An aspartate on a helix near the end of the target gives this site its character: it is an acidic spot at one edge of a patch that is otherwise largely greasy. The target is an AAA family ATPase from Pseudomonadota, and the sequence shown may be only one domain of it. The binder is a nanobody, a single antibody domain that reaches its target mainly through three loops, CDR1, CDR2 and CDR3. Everything said here about structure and binding was computed; nothing was measured.

Target sequence: MHILITGAAGSGTSTLARAVAGATHARVLETDDFFWRPTEPPYQQKCDAGERAQALSSALHASGDTVVAGALMGWGHDLEHAFDLVVFLYLPTDLRLTRLKAREEQRFGKVDPEFLNWAAQYDAGTAEGRSLAGHRQWLGQRTCPVLRLEHDESVDDRLQQVLLARHAIVRVG

Starting nanobody: QVQLVESGGGLVQAEGSLRLSCLVSGDVSNILLMGWYRQAPGKQREFVARIFVDGDIKYADSVRGRFTISKDNSKKTLYLQMGSLQPEDTAVYYCRLQSLNEYWGQGTQVTVSS

Residues are numbered sequentially along each chain. The aspartate is target D157. Further along the same stretch of helix come target Q160, Q161, L164, A165 and A168, which offer two amides and then a greasy surface. Beside them runs a target strand, V146 to L149, preceded by P145 and followed by a loop carrying H151 and E153.

In the starting model, binder R50 and K58 formed salt bridges with target D157, while F52, V53 and D54 in CDR2 lay against target L164. From CDR1, L32 reached target L147, L164 and A165, and L33 met Q161. In CDR3, L100 sat on target P145, V146 and L147 and paired backbone to backbone with R148, Q98 and N101 also bonded to R148, and R96 formed a salt bridge with E153. Framework residues Y37 and W104 leaned on target H151.

## Design 1: Q98N and L100E

Two CDR3 mutations were made together, Q98N and L100E. The pair was predicted to be very harmful, so the starting nanobody remained the best design so far. Before the change, the Q98 side chain hydrogen-bonded to the backbone of target R148, and L100 covered P145, V146 and L147. The variant could not be placed reliably on the target, so its new contacts are unknown. A plausible inference is that a charged glutamate suits that greasy surface poorly, but the test did not separate it from the shortened side chain at 98.

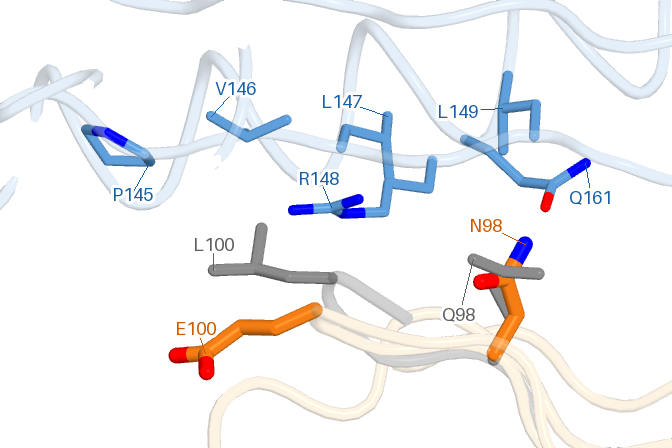
Q98N and L100E laid onto the earlier design's pose, with the old side chains in gray, the new ones in orange and target residues including V146, L147 and R148 in blue. In every panel, a dashed line is a polar contact in that particular model; some don't hold up in repeat predictions, and the text doesn't count them.

## Design 2: D54N

The single mutation D54N, in CDR2, was expected to hurt badly, and it was not kept. The aspartate had rested against target L164, and the asparagine did the same. The two side chains are nearly equal in size, and what differs is the negative charge. The listed contacts therefore do not explain so large a predicted loss.

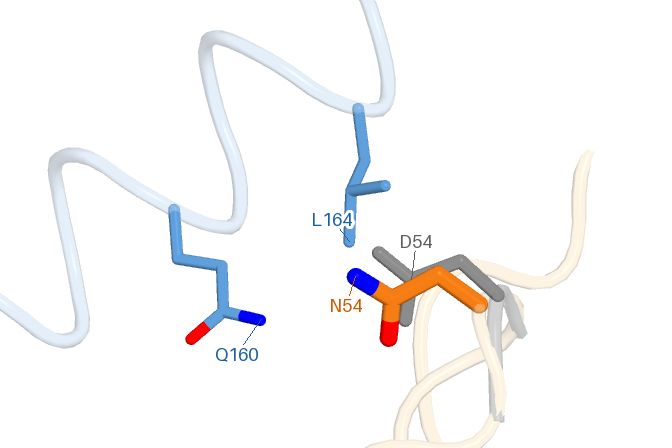
D54N beside target residues Q160 and L164.

## Design 3: N30I

Here N30, in CDR1, became isoleucine. N30I outperformed its parent in silico and became the best design so far. The asparagine had no steady contact with the target, whereas the isoleucine lightly touched A168 on the helix. Elsewhere, F52 gained a contact with target D157, while D54 lost its contact with L164 and D56 its hydrogen bond to Q160. The likely benefit is that a greasy side chain suits a spot near an alanine better than a polar one with no partner, though the contact was slim.

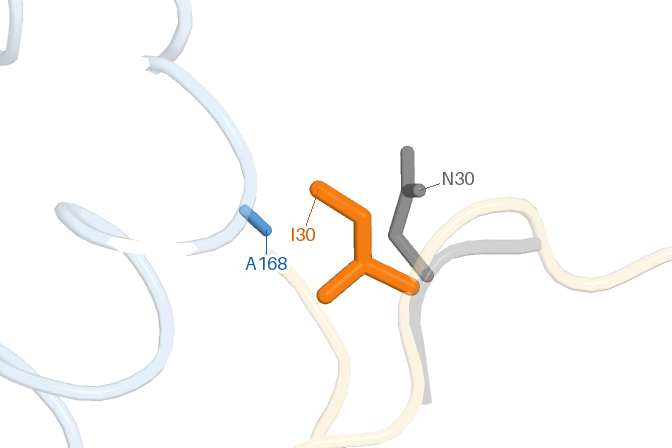
N30I beside target residue A168.

## Design 4: L32F and N101W

L32F in CDR1 was combined with N101W in CDR3. Predicted affinity decreased sharply, and the N30I design stayed in place. L32 had been nestled among target L147, Q161, L164 and A165, and N101 had hydrogen-bonded to R148. With both replaced, the model gave no dependable arrangement to compare. Both newcomers are much bulkier, so crowding is a reasonable suspicion, but either mutation could be responsible.

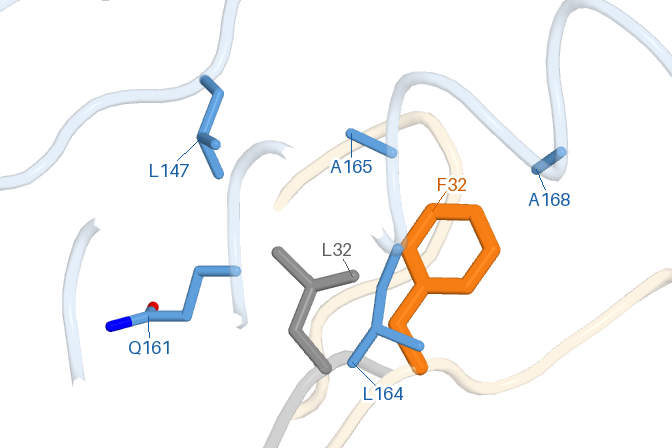
L32F beside target residues L147, Q161, L164, A165 and A168.

## Design 5: F52L and L100F

This design exchanged side-chain types at two positions: F52L in CDR2 and L100F in CDR3. It was expected to be a weaker binder than the best design so far, which was left unchanged. At 52, the phenylalanine had touched target D157, Q160, Q161 and L164, and the leucine kept only L164. At 100, the phenylalanine spread further than the leucine had, adding P145, A165 and I169 while keeping the backbone pairing with R148. The narrower reach at 52 may have outweighed the gains at 100, but the two effects cannot be separated.

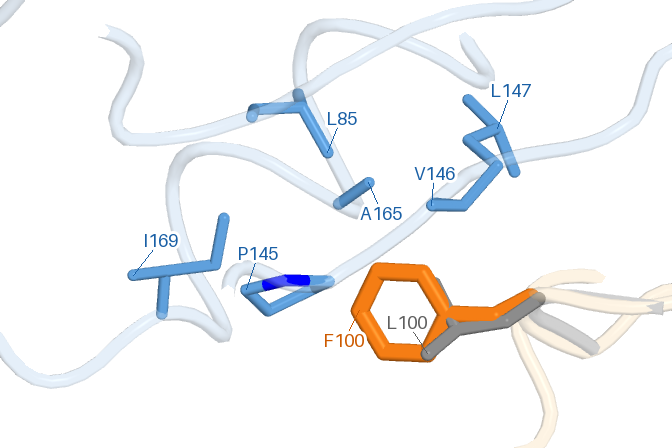
L100F beside target residues including V146, L147, A165 and I169.

## Design 6: F52R

Position 52 was changed again, this time alone, as F52R. The mutation was predicted to be strongly harmful and was dropped. On paper it had an attraction: the arginine formed salt bridges with target D156 and D157 and still touched Q160. It gave up the contacts with Q161 and L164, however, and binder L32 lost its contact with A165. The inference is that charge pairing at the acidic edge did not make up for losing an aromatic ring from the greasy part of the helix.

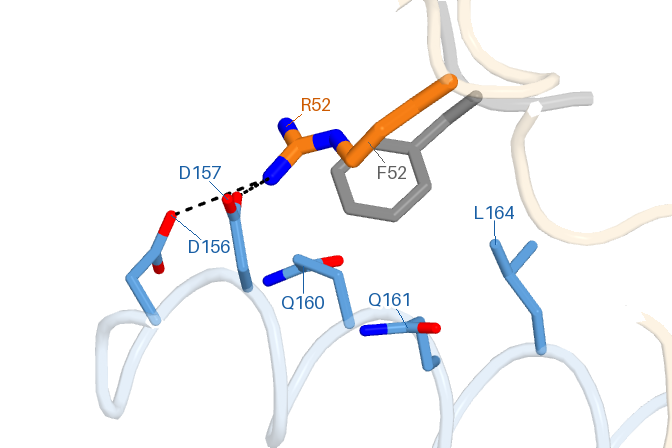
F52R beside target residues D156, D157, Q160, Q161 and L164.

## Design 7: V53T and E102S

V53T in CDR2 was paired with E102S in CDR3. Together they were expected to help, and the result replaced the N30I design as the best design so far. T53 kept the contact with target L164 that V53 had made. At 102, the glutamate had only brushed E150 and H151, while the serine hydrogen-bonded to H151. Binder R96 also gained hydrogen bonds to H151 and Q161. Removing a negative charge from beside acidic E150 is a sensible explanation, but V53T came along with it, so the credit stays shared.

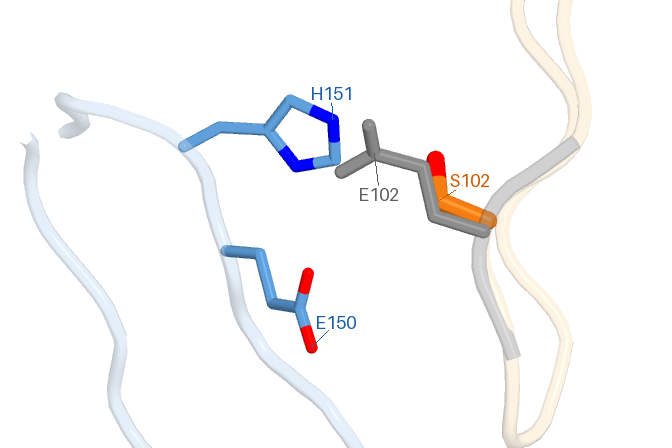
E102S beside target residues E150 and H151.

## Design 8: K58L

K58L replaced a lysine near the end of CDR2. The change underperformed in silico, and the previous design was retained. In the current model the lysine made only slight contact with target D157, and so did the leucine. Binder D54 also lost its contact with L164. The most obvious difference is charge: a lysine is attracted to an aspartate even when contact is loose, and a leucine is not.

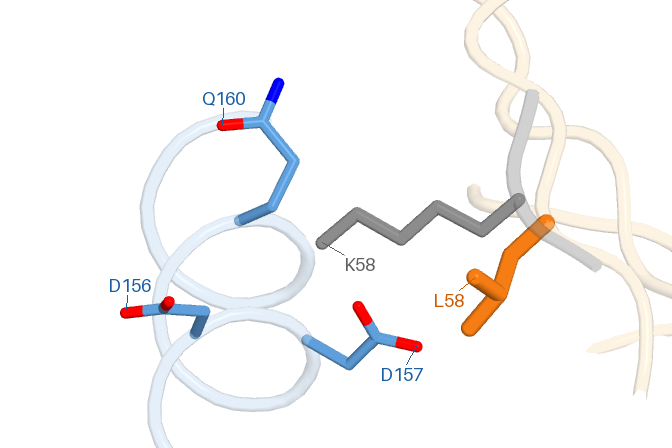
K58L beside target residues D156, D157 and Q160.

## Design 9: I30M

I30M revisited the CDR1 position that had changed from asparagine to isoleucine. It was predicted to be harmless, with no real gain or loss, so the isoleucine stayed. Isoleucine rested on target A168, and methionine covered both A165 and A168. Binder D56 also picked up a hydrogen bond to Q160. Both side chains are greasy and of similar size, which fits the near-tie.

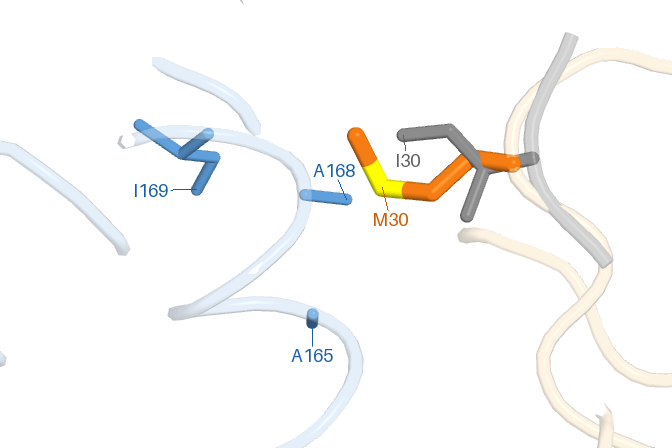
I30M beside target residues A165, A168 and I169.

## Design 10: F52W

F52W kept an aromatic ring at position 52 but made it larger. It was expected to be a weaker binder, and the phenylalanine was retained. The tryptophan touched the same four target residues, D157, Q160, Q161 and L164, so its own contacts do not explain the drop. The changes lay nearby: D54 lost its hydrogen bond to Q160, and R96 lost its contacts with H151. Perhaps the bulkier ring slightly shifted the rest of the interface.

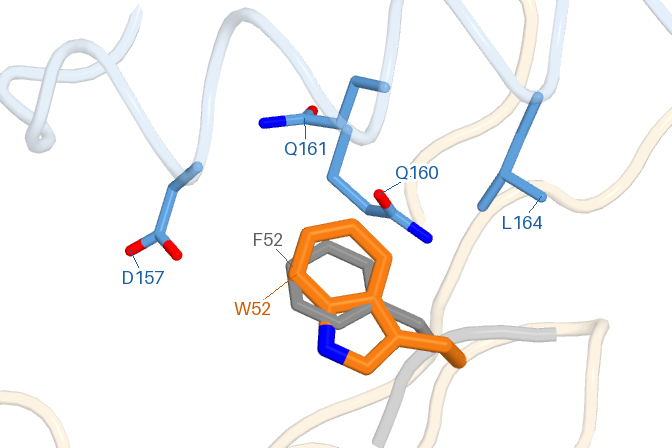
F52W beside target residues D157, Q160, Q161 and L164.

## Design 11: R96L

R96L removed a positive charge from CDR3. Predicted affinity stayed about level, and the arginine was kept. That is surprising given the contacts. The arginine had a salt bridge with target E153 and hydrogen bonds to H151 and Q161, while the leucine only rested against H151. Two new hydrogen bonds, from D56 to Q160 and from Q98 to H151, may have offset part of the loss. A long list of polar contacts does not guarantee a large predicted contribution.

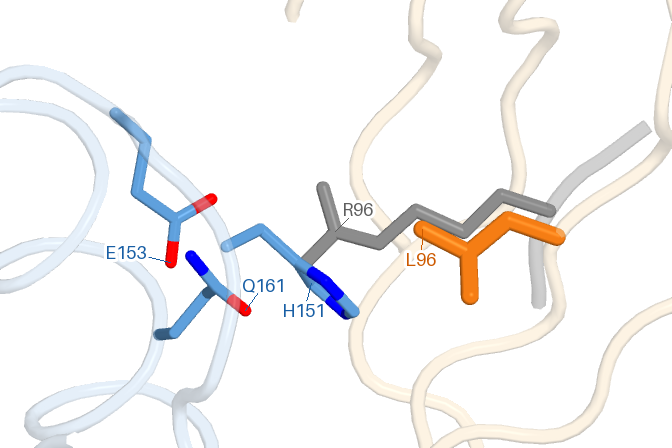
R96L beside target residues H151, E153 and Q161.

## Design 12: D54N and S102E

D54N returned, now accompanied by S102E. The combination was predicted to be harmful, and neither mutation was carried forward. N54 preserved both contacts of D54, the hydrogen bond to target Q160 and the packing against L164. E102 still hydrogen-bonded to H151 and covered more of it, yet R96 lost its hydrogen bonds to H151 and Q161. Restoring a negative charge close to acidic E150 may have contributed, but the design cannot say which mutation cost more.

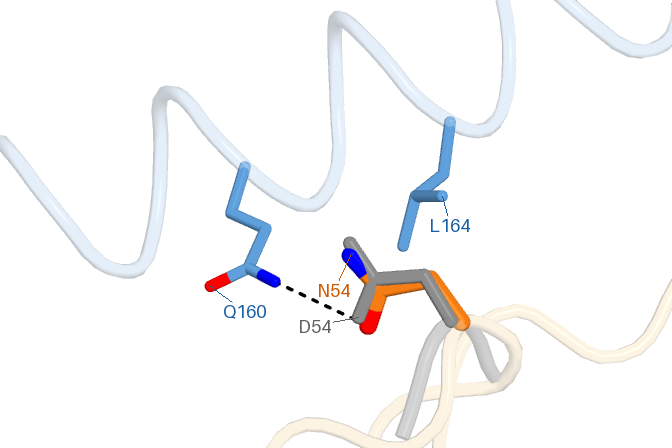
D54N beside target residues Q160 and L164, in the later background.

## Design 13: L33S

L33S put a small polar side chain in CDR1. It was expected to hurt, and the leucine remained. L33 had rested against target Q161, whereas S33 hydrogen-bonded to that same glutamine. Binder L32 and R96 each lost a contact with Q161, while D56 gained a hydrogen bond to Q160. The likeliest reading is that one new hydrogen bond did not repay the greasy surface given up by the smaller side chain.

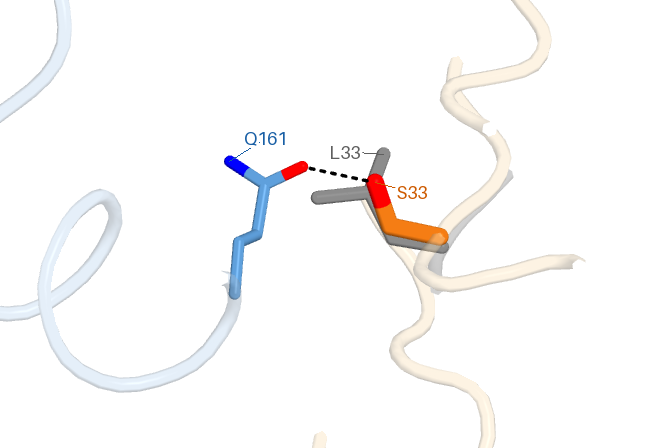
L33S beside target residue Q161.

## Design 14: I30L and T53P

I30L in CDR1 was joined by T53P in CDR2. The pair was predicted to be harmless, and since it brought no improvement the best design so far did not change. L30 still lay on target A168, and P53 still met L164. D54 lost its contacts with both Q160 and L164, while Q98 gained one with L149. Isoleucine and leucine are alike in size and greasiness, which fits the result at 30. At 53 the contact was simply preserved, although opposing effects could be hidden in a double change.

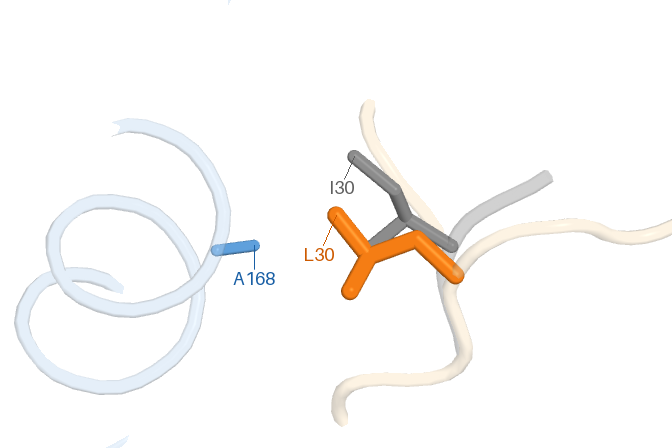
I30L beside target residue A168.

## Design 15: D56N and S102E

S102E appeared again, this time with D56N in CDR2. The design underperformed in silico, and the serine and aspartate were both kept. D56 had only grazed target Q160, and N56 made no lasting contact. E102 once more hydrogen-bonded to H151 and leaned on it, and R96 again lost its hydrogen bonds to H151 and Q161. The added negative charge near E150 is again a reasonable suspect, with D56N as a possible contributor.

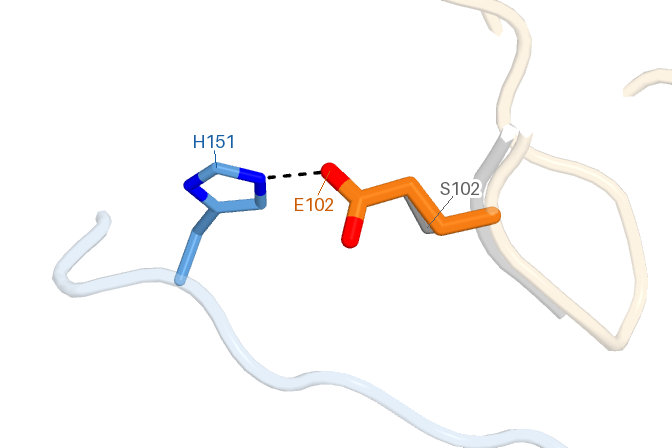
S102E beside target residue H151.

## Design 16: F52K

F52K placed a lysine where the phenylalanine had been. It was expected to hurt severely, and the aromatic residue stayed. F52 had spanned target D157, Q160, Q161 and L164. The lysine variant gave no trustworthy pose, so nothing can be said about its contacts. One likely factor is that a charged, flexible chain is a poor substitute for a ring beside L164, even with an aspartate nearby.

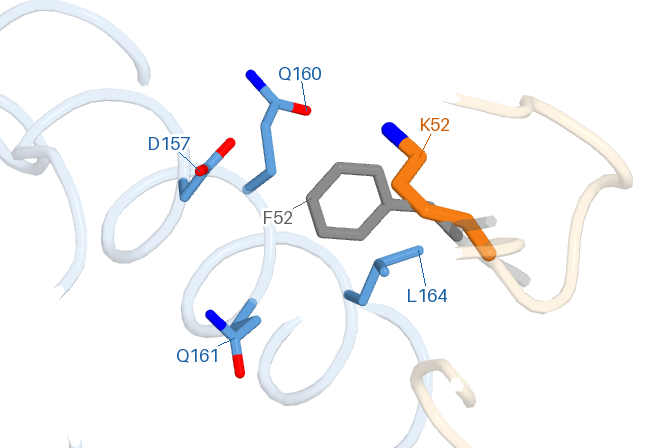
F52K beside target residues D157, Q160, Q161 and L164.

## Design 17: S102H

S102H tried an aromatic side chain at the position where glutamate had been tested. Predicted affinity was essentially unchanged, and the serine was kept. The serine's hydrogen bond to target H151 gave way to broader contact with E150 and H151, while D54 lost its contact with L164. Unlike glutamate, histidine brings no negative charge toward E150, which may be why it was tolerated.

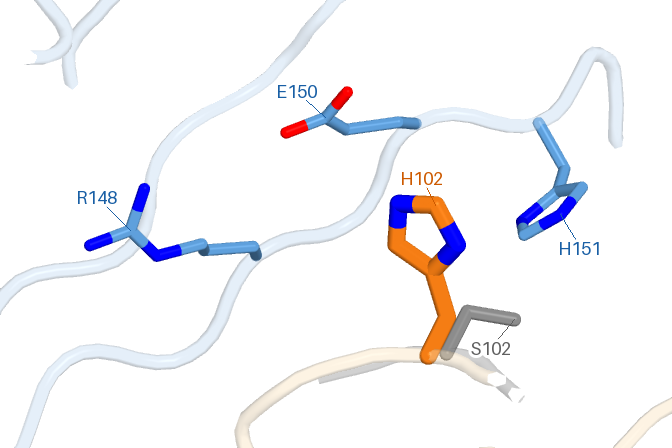
S102H beside target residues R148, E150 and H151.

## Design 18: K58R and L100I

Two conservative-looking mutations, K58R in CDR2 and L100I in CDR3, were made together. They were predicted to be very harmful, and the best design so far stood. K58 had lightly touched target D157, and L100 had covered P145, V146 and L147 while pairing with the R148 backbone. No reliable pose emerged, so the contacts cannot explain the result. Arginine keeps the charge, and isoleucine keeps the greasiness but changes the shape. Shape at 100 is a possible cause, not a demonstrated one.

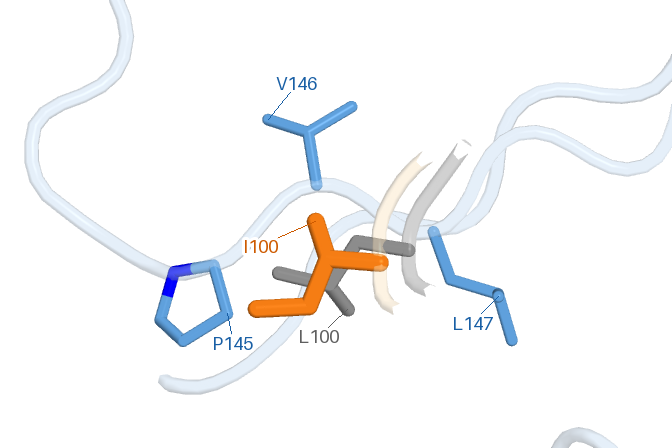
L100I beside target residues P145, V146 and L147.

## What this target wants from a binder

The overall best was the design carrying N30I, V53T and E102S, which was expected to be a far stronger binder than the starting nanobody.

Final nanobody: QVQLVESGGGLVQAEGSLRLSCLVSGDVSIILLMGWYRQAPGKQREFVARIFTDGDIKYADSVRGRFTISKDNSKKTLYLQMGSLQPEDTAVYYCRLQSLNSYWGQGTQVTVSS

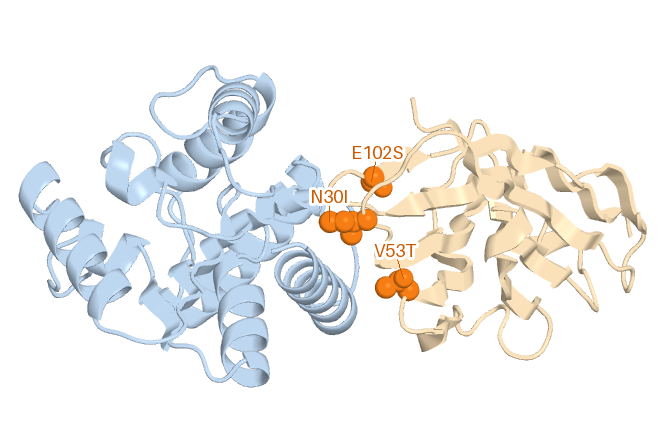
The whole final complex, with the target in pale blue, the binder in pale orange and the side chains that differ from the start as orange spheres.

The predictions favor a greasy core with polar contacts around it. Position 52 gave the clearest lesson: they favor phenylalanine there, where it spans target D157, Q160, Q161 and L164. Tryptophan was expected to be weaker, arginine and lysine much weaker, and leucine also did worse, though it was tested alongside L100F.

In CDR1, a greasy side chain at 30 is favored beside A168. Isoleucine was predicted to beat asparagine, methionine matched it, and leucine held level alongside T53P. Leucine is favored over serine at 33. Leucine at 32 lies at the heart of the greasy contact, but its only replacement, phenylalanine, was tested together with N101W.

In CDR3, leucine at 100 suits P145, V146 and L147. Glutamate, phenylalanine and isoleucine all appeared in designs that did worse, each with a partner mutation, so the preference is likely rather than proven. At 102, serine and histidine were predicted to be equivalent near H151. Glutamate is best avoided beside E150, with the caution that every comparison involving it included a second change.

Around the acidic edge, keeping lysine at 58 is favored over leucine, and R50 held its salt bridge with D157 in the final model, though it was never varied. Aspartate at 54 is worth keeping, since asparagine alone was expected to be much weaker for reasons the contacts do not show. Position 53 looks more forgiving, and R96 could become leucine at little predicted cost. The broader advice is to protect the greasy contacts first, match charge to the target's acidic residues, and not judge a mutation by its count of new polar contacts.